# A two-helix minibinder against the ATP synthase epsilon chain

A proline in a short loop between two strands marks this site on the ATP synthase epsilon chain of Buchnera aphidicola. The structures here were computed, not measured, and every effect on binding is a prediction.

Target sequence: MKCNLNVVSPENIVYFGLVNKIKVSGDEGELGIYPGHLQLLSFLKPGTLYFLDNNDKQHYIYLSGGIIEINPKKINILTDVAFRFSKLDKKSIIQSEQIIRQKIQNSFIINKKKILKELSHNLEKIYINKTIR

Starting binder: SDAEEERQELIRLLRYHIRVYEGAIRDLERMLKRVSRGDSDRVIRLKRRFEVRLEQLKEALEEVEAEQ

Structure prediction before any mutation:
């Protein structure tokens, strides 16, 4: 059975969509989350979020920790740092988190022009697709 | 016009993001009532980062709405 997964960080909305086979793993082992799981609100330790999307494609997201809320049809993850990666190398994951945390520490202002540029870029993609098709 | 359609879609996307971050902040406020004193600082720091993002989104929305 599928459920909605939301993963949000202060930098962006990391993932929203229907998923299955949700697992969170870290240095303490794996935690499986399945449909029918009891409602839960809990802290997460640093680790890897794994799931299959609606097309059975595998997704890996590093989470620096945060909070998970499990409801019957919705799983909500609020995290400080998150990034998507291929499944291959934990050393690469650790190095990527350190780089991202350094950027957060060095950047204390998120510029509104950057936000508008990112959102306008997504609009241009939508507009171009409509025009071509 | 196509330009006005693009502007309205941007407004919709900004409002959607604003709702997401407002929800996340409410979730964090709920959690502050339920956590131990030792965990409160971590939740407060995460909430502050979400609040900064929300304010930036609101300022961006105001700017887009004013650009007519």
């Amino acid at each position: 059975m599928k459920c909605n997964l939301n993963v949000v960080s202060p930098e962006n909305i990391v993932y929203f969509g229907l998923v299955n086979k949700i697992k969170v793993s870290g240095d303490e082992g794996e935690l499986g989350i399945y449909p029918g799981h009891l409602q839960l609100l809990s802290f997460l330790k640093p680790g890897t979020l794994y799931f299959l999307d609606n097309n059975d494609k595998q997704h890996y997201i590093y989470l620096s920790g945060g909070i998970i809320e499990i409801n019957p049809k919705k799983i909500n993850i609020l995290t400080d740092v998150a990034f998507r990666f291929s499944k291959l190398d934990k050393k690469s994951i650790i190095q990527s988190e350190q780089i991202i945390r350094q950027k957060i520490q060095n950047s204390f202002i998120i510029n509104k022009k950057k936000i508008l540029k990112e959102l306008s870029h997504n609009l241009e993609k939508i507009y171009i697709n409509k025009t071509i098709r | 016009s196509d330009a006005e359609e693009e502007r309205q879609e941007l407004i919709r996307l900004l409002r959607y993001h604003i709702r997401v971050y407002e929800g996340a902040i409410r979730d964090l406020e709920r959690m502050l009532k339920r956590v131990s004193r030792g965990d409160s600082d971590r939740v407060i720091r995460l909430k502050r980062r979400f609040e900064v993002r929300l304010e930036q989104l609101k300022e961006a929305l105001e700017e887009v709405e004013a650009e007519q």

The binder's first helix initially crossed the target's strands at V8, I13 and L78. Its second helix covered the target's proline, P10, and both reached a helical surface around target L116 and L119. All substitutions below belong to the binder.

## Trial 1: L13Y/F50L

Status of L13Y/F50L: predicted affinity diminished sharply versus the starting design, which remained the running best. Binder L13 had rested on target L123, and F50 on target V8, S9, P10 and L78. The variant could not be placed reliably, leaving its contacts unknown.

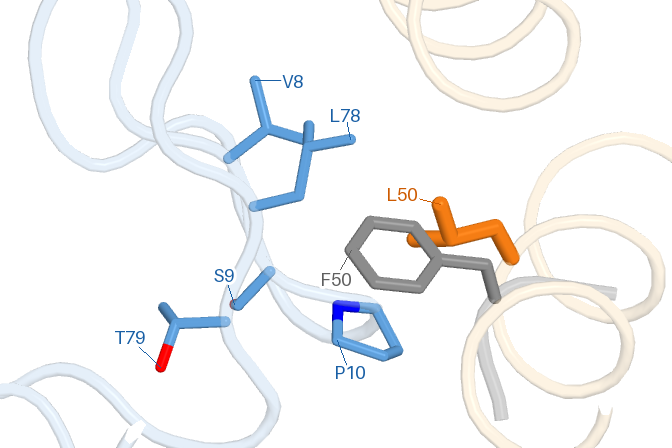
F50L, with the old side chain gray, the new one orange, and target V8, S9, P10 and L78 blue. Only one of the repeated predictions is pictured each time, with dashes for its possible hydrogen bonds; the text goes by what most predictions agree on, which may be fewer bonds.

## Trial 2: R42G/A60S

R42G/A60S was evaluated for its effect on binding, and the prediction was neutral. Binder position 42 only grazed the target in either form, while S60 gave up alanine's contact with target L116. The binder shifted and gained other contacts, perhaps compensating. Neither substitution was kept.

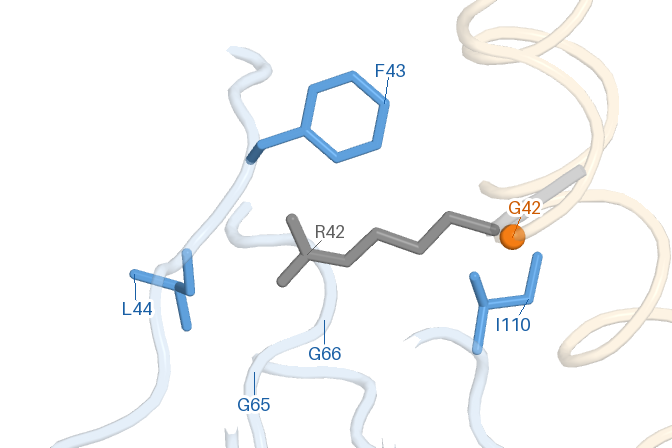
R42G with target F43, L44, G66 and I110.

## Trial 3: H17N/D39K

As a result of H17N/D39K, predicted affinity increased, giving a new running best. In the first helix, N17 lost most of histidine's packing against target I13 and L119. In the second, K39 stayed against target F43 and added a salt bridge to target D27. That charge pairing may have helped, although neither substitution was tested alone.

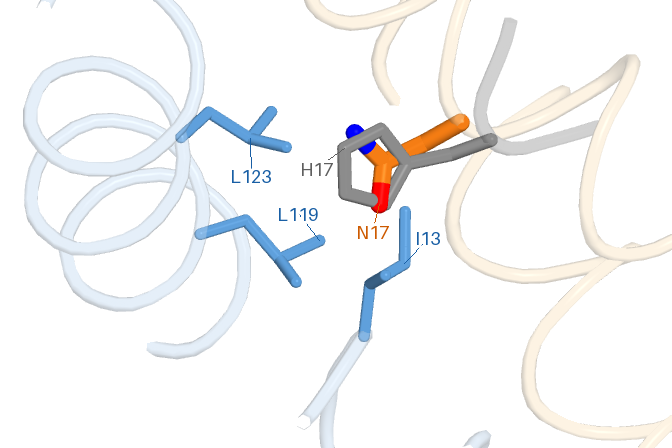
H17N beside target I13, L119 and L123.

## Trial 4: Y16E/F50N

With Y16E/F50N in place, the binder was predicted to fall far short of the running best, and the pair was dropped. E16 lost tyrosine's contact with target I13, and N50 merely brushed target V8 and P10. Polar groups probably replaced these two aromatic rings poorly on such nonpolar surfaces.

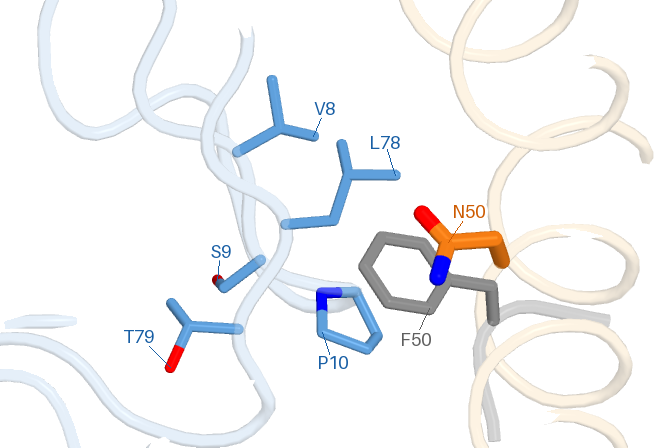
F50N near target V8, P10 and L78.

## Trial 5: L13N/V43L/F50W

Status of L13N/V43L/F50W: modelled affinity diminished greatly, and the running best stood. The original side chains had met three separate target patches: L123, the F43 and I67 pair, and the P10 region. No dependable structure emerged to show which change mattered.

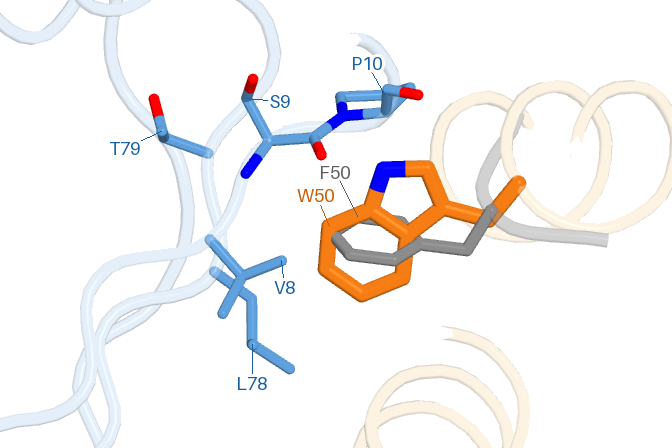
F50W with target V8, P10 and L78.

## Trial 6: R42E/Q56N/A60G

R42E/Q56N/A60G was evaluated for binding, and the computed call was unfavorable, so it was set aside. Along the second helix, N56 gained a hydrogen bond to the backbone of target I110, but E42 left target F43 and G60 scarcely reached target L116. The lost packing, together with glycine's low helix propensity, may have outweighed the new bond.

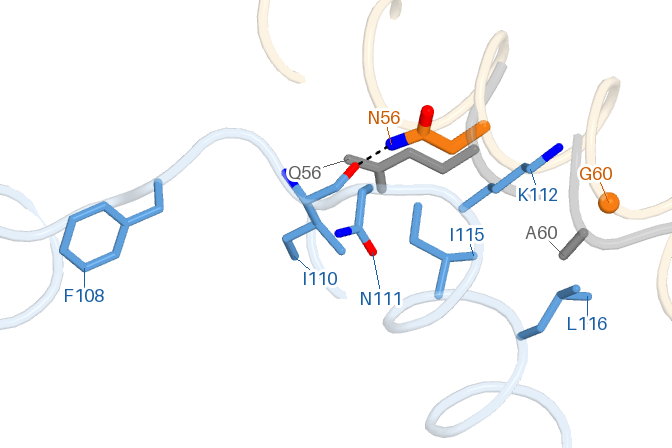
Q56N/A60G beside target I110, N111, I115 and L116.

## Trial 7: L46I/F50Y/E63Q

As a result of L46I/F50Y/E63Q, predicted affinity decreased steeply, and none was retained. Y50 preserved the ring's contacts and added hydrogen bonds to the backbone of target V8 and T79. However, I46 largely lost leucine's packing against target L78, T79 and D80, and Q63 surrendered a salt bridge to target K112. The extra hydrogen bonds apparently offered too little in return.

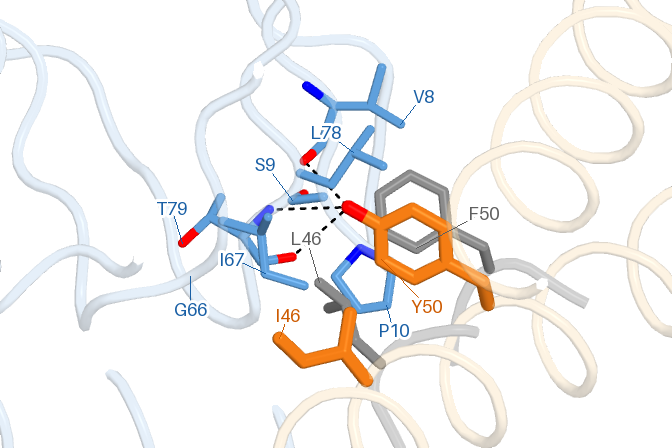
L46I/F50Y among target V8, P10, L78 and T79.

## Trial 8: Y16W/L28F

With Y16W/L28F in place, the binder outperformed the running best in predicted binding and replaced it. W16 kept target I13 and reached target F16, while F28 kept target L78 and added I67. Both larger rings, carried on the first helix, plausibly buried more of the strands' hydrophobic face, though their separate contributions were unresolved.

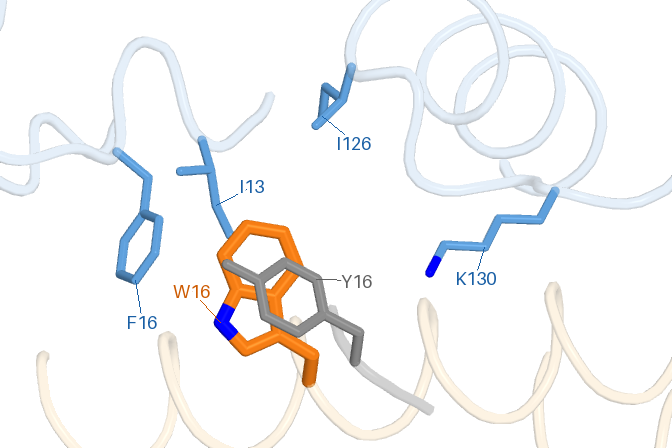
Y16W beside target I13, F16 and I126.

## Trial 9: V20Y/Y21W/Q56W

Status of V20Y/Y21W/Q56W: predicted affinity diminished versus the running best, which stayed in place. Y20 gained a hydrogen bond to target N6, and W56 reached target F108. Yet W21 lost tyrosine's hydrogen bonds to the backbone of target S9 and N12, and binder W16 slipped off target F16. Added bulk may have displaced a more precise fit.

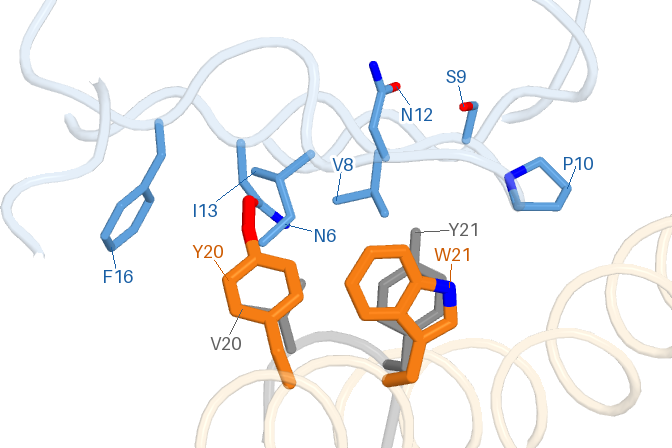
V20Y/Y21W near target N6, V8, S9, N12 and I13.

## Trial 10: A24N/R49K/E59L

A24N/R49K/E59L was evaluated for binding, and the prediction was favorable, making it the running best. N24 still lay against target L78, and K49 preserved the salt bridge to target D80 while also packing against it. L59 met target K112, where glutamate had made no lasting contact. Leucine may have suited the hydrocarbon stem of that lysine, but the gain belonged to the three together.

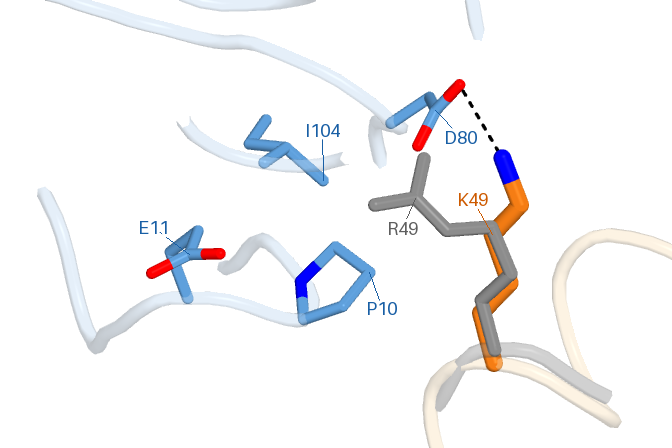
R49K beside target P10 and D80.

## Trial 11: N24E/F50M

As a result of N24E/F50M, computed affinity decreased, and the pair was discarded. E24 formed hydrogen bonds to target N6 and N76, and M50 retained phenylalanine's partners, although binder F28 lost target I67. These contacts did not clearly explain the decline. A flexible methionine may fill the site less well than a rigid ring.

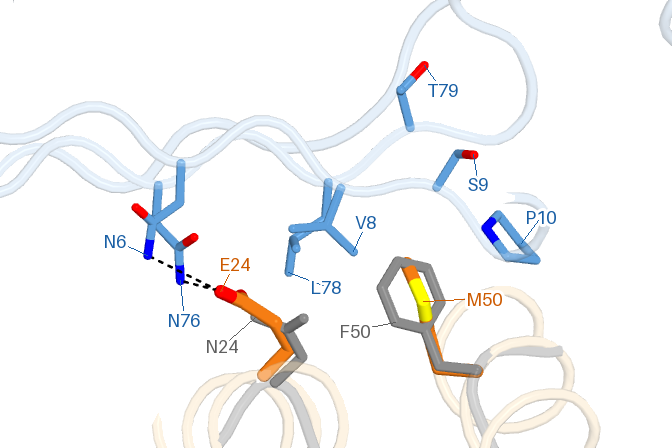
N24E/F50M among target N6, V8, P10, N76 and L78.

## Trial 12: L10F/R30Q/L46M

With L10F/R30Q/L46M in place, the binder was predicted to underperform the running best and was not kept. F10 made only glancing contact with target L116, where leucine had packed. Q30 lost the salt bridge to target E69, and M46 no longer reached target D80. Any of these losses could have contributed.

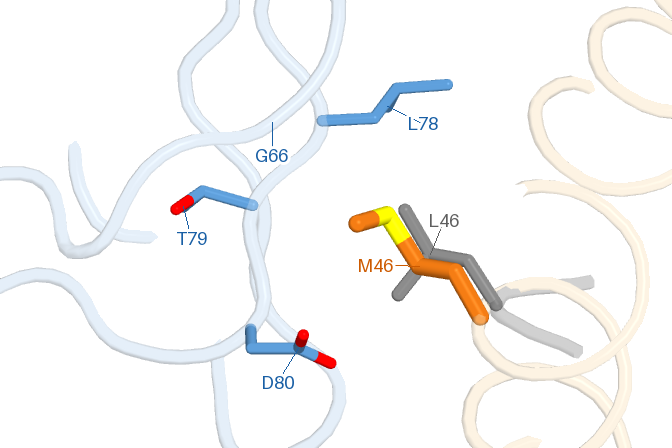
L46M near target L78, T79 and D80.

## Trial 13: R34K/R53K

Status of R34K/R53K: predicted affinity was essentially retained, and the running best was unchanged. K34 reproduced arginine's packing against target L41 and salt bridge to E69. K53 still touched target P10 and hydrogen-bonded to the backbone of E11. Either long, basic side chain seemed adequate.

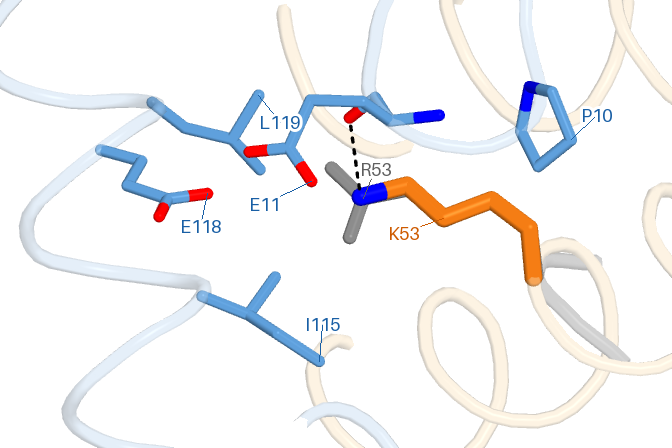
R53K beside target P10 and E11.

## Trial 14: L14G/N17Q/L46V

L14G/N17Q/L46V was evaluated for binding, and the computed call was strongly unfavorable, so it went no further. Q17 gained packing against target L119, but G14 gave up leucine's hold on target L116 and L119, and V46 only skimmed target T79 and D80. Shortening both leucines probably loosened the wider interface, since binder W16 also left target I13 and F16.

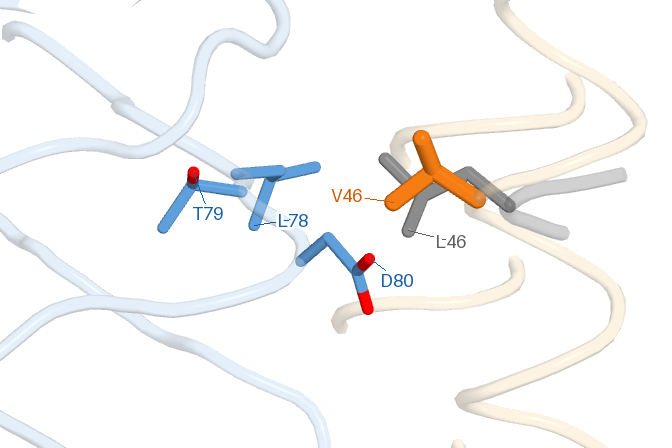
L46V with target L78, T79 and D80.

## Trial 15: F50N/R53W/Q56M

As a result of F50N/R53W/Q56M, predicted affinity decreased greatly, and the variant was rejected. Binder F50 and R53 had both touched target P10, with R53 also bonding to the backbone of target E11, while Q56 had met target I115. The variant's placement was too uncertain to interpret.

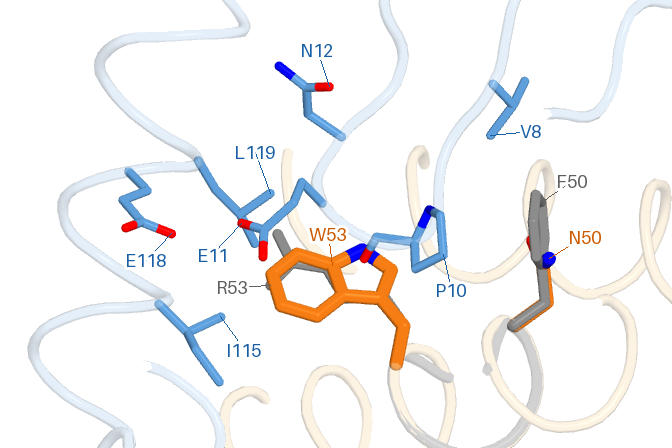
F50N/R53W laid onto the earlier design's pose, near target V8, P10 and E11.

## Trial 16: D27L/K49E

With D27L/K49E in place, the binder underperformed the running best in modelled binding, and the pair was dropped. L27 removed a negative charge near target E69 and traded a hydrogen bond to target N76 for broader packing. E49, however, turned the salt bridge with target D80 into a meeting of like charges, a plausible cause of the decline.

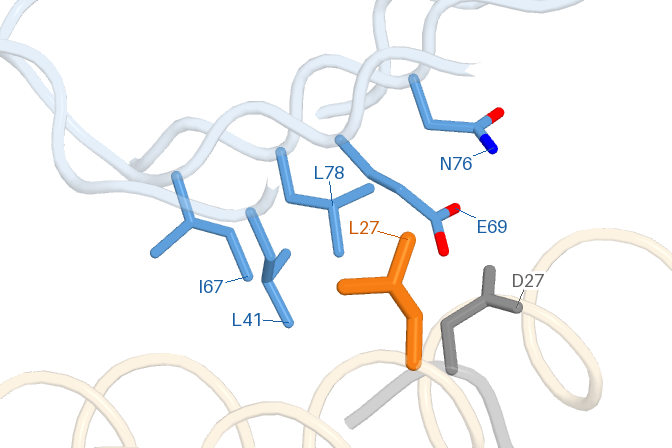
D27L among target I67, E69, N76 and L78.

## Trial 17: V43I/L59K/E63D

Status of V43I/L59K/E63D: predicted affinity stayed near that of the running best, which was kept. I43 maintained valine's contacts with target F43 and I67. K59 and D63 both disengaged from target K112, but binder E67 formed a salt bridge to it, perhaps offsetting the loss.

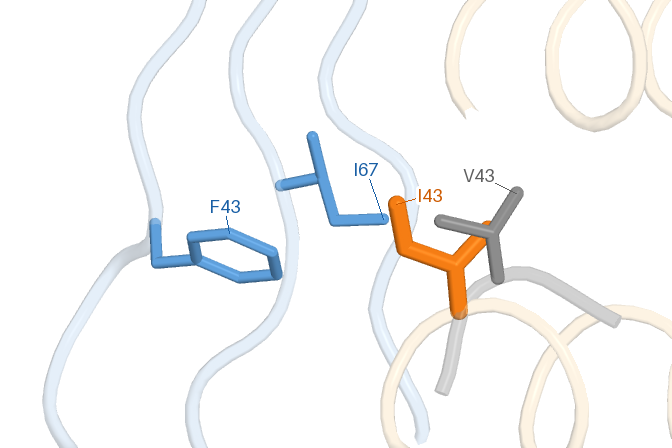
V43I beside target F43 and I67.

## The resulting design

The best design came from trial 10 and carried Y16W/H17N/A24N/L28F/D39K/R49K/E59L. It was predicted to bind far better than the start, with a confidently modelled interface.

Final binder: SDAEEERQELIRLLRWNIRVYEGNIRDFERMLKRVSRGKSDRVIRLKRKFEVRLEQLKLALEEVEAEQ

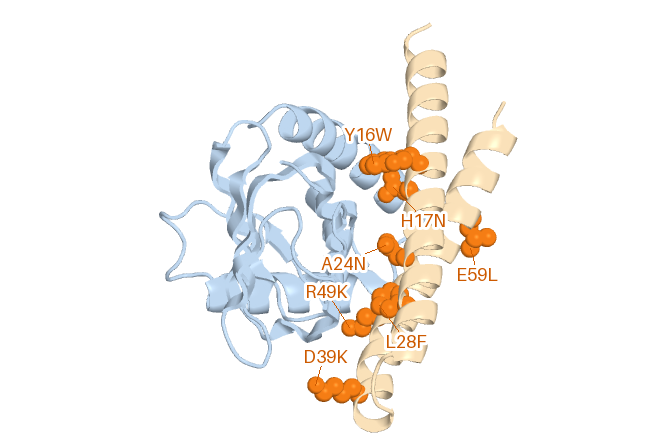
The final complex, with the target pale blue, the binder pale orange, and side chains that differ from the start as orange spheres.

## What the target wants from a binder

The predictions favored phenylalanine at binder position 50, against target V8, S9, P10 and L78, and leucine at 46, against target L78, T79 and D80. Every variant that replaced either fared worse, although each also carried other substitutions. On the first helix, the favored design spread the large rings of W16 and F28 over the strands, used Y21 for backbone hydrogen bonds, and set L14 against target L116 and L119.

Around this hydrophobic core, the predictions favored basic binder residues facing target acids: positions 30 and 34 near E69, and 49 near D80. Lysine appeared to serve as well as arginine at binder positions 34 and 53, and the contacts around target K112 tolerated rearrangement. The modelled results argued against shrinking core side chains or making them polar, adding bulk at the cost of backbone hydrogen bonds, and placing an acid opposite target D80.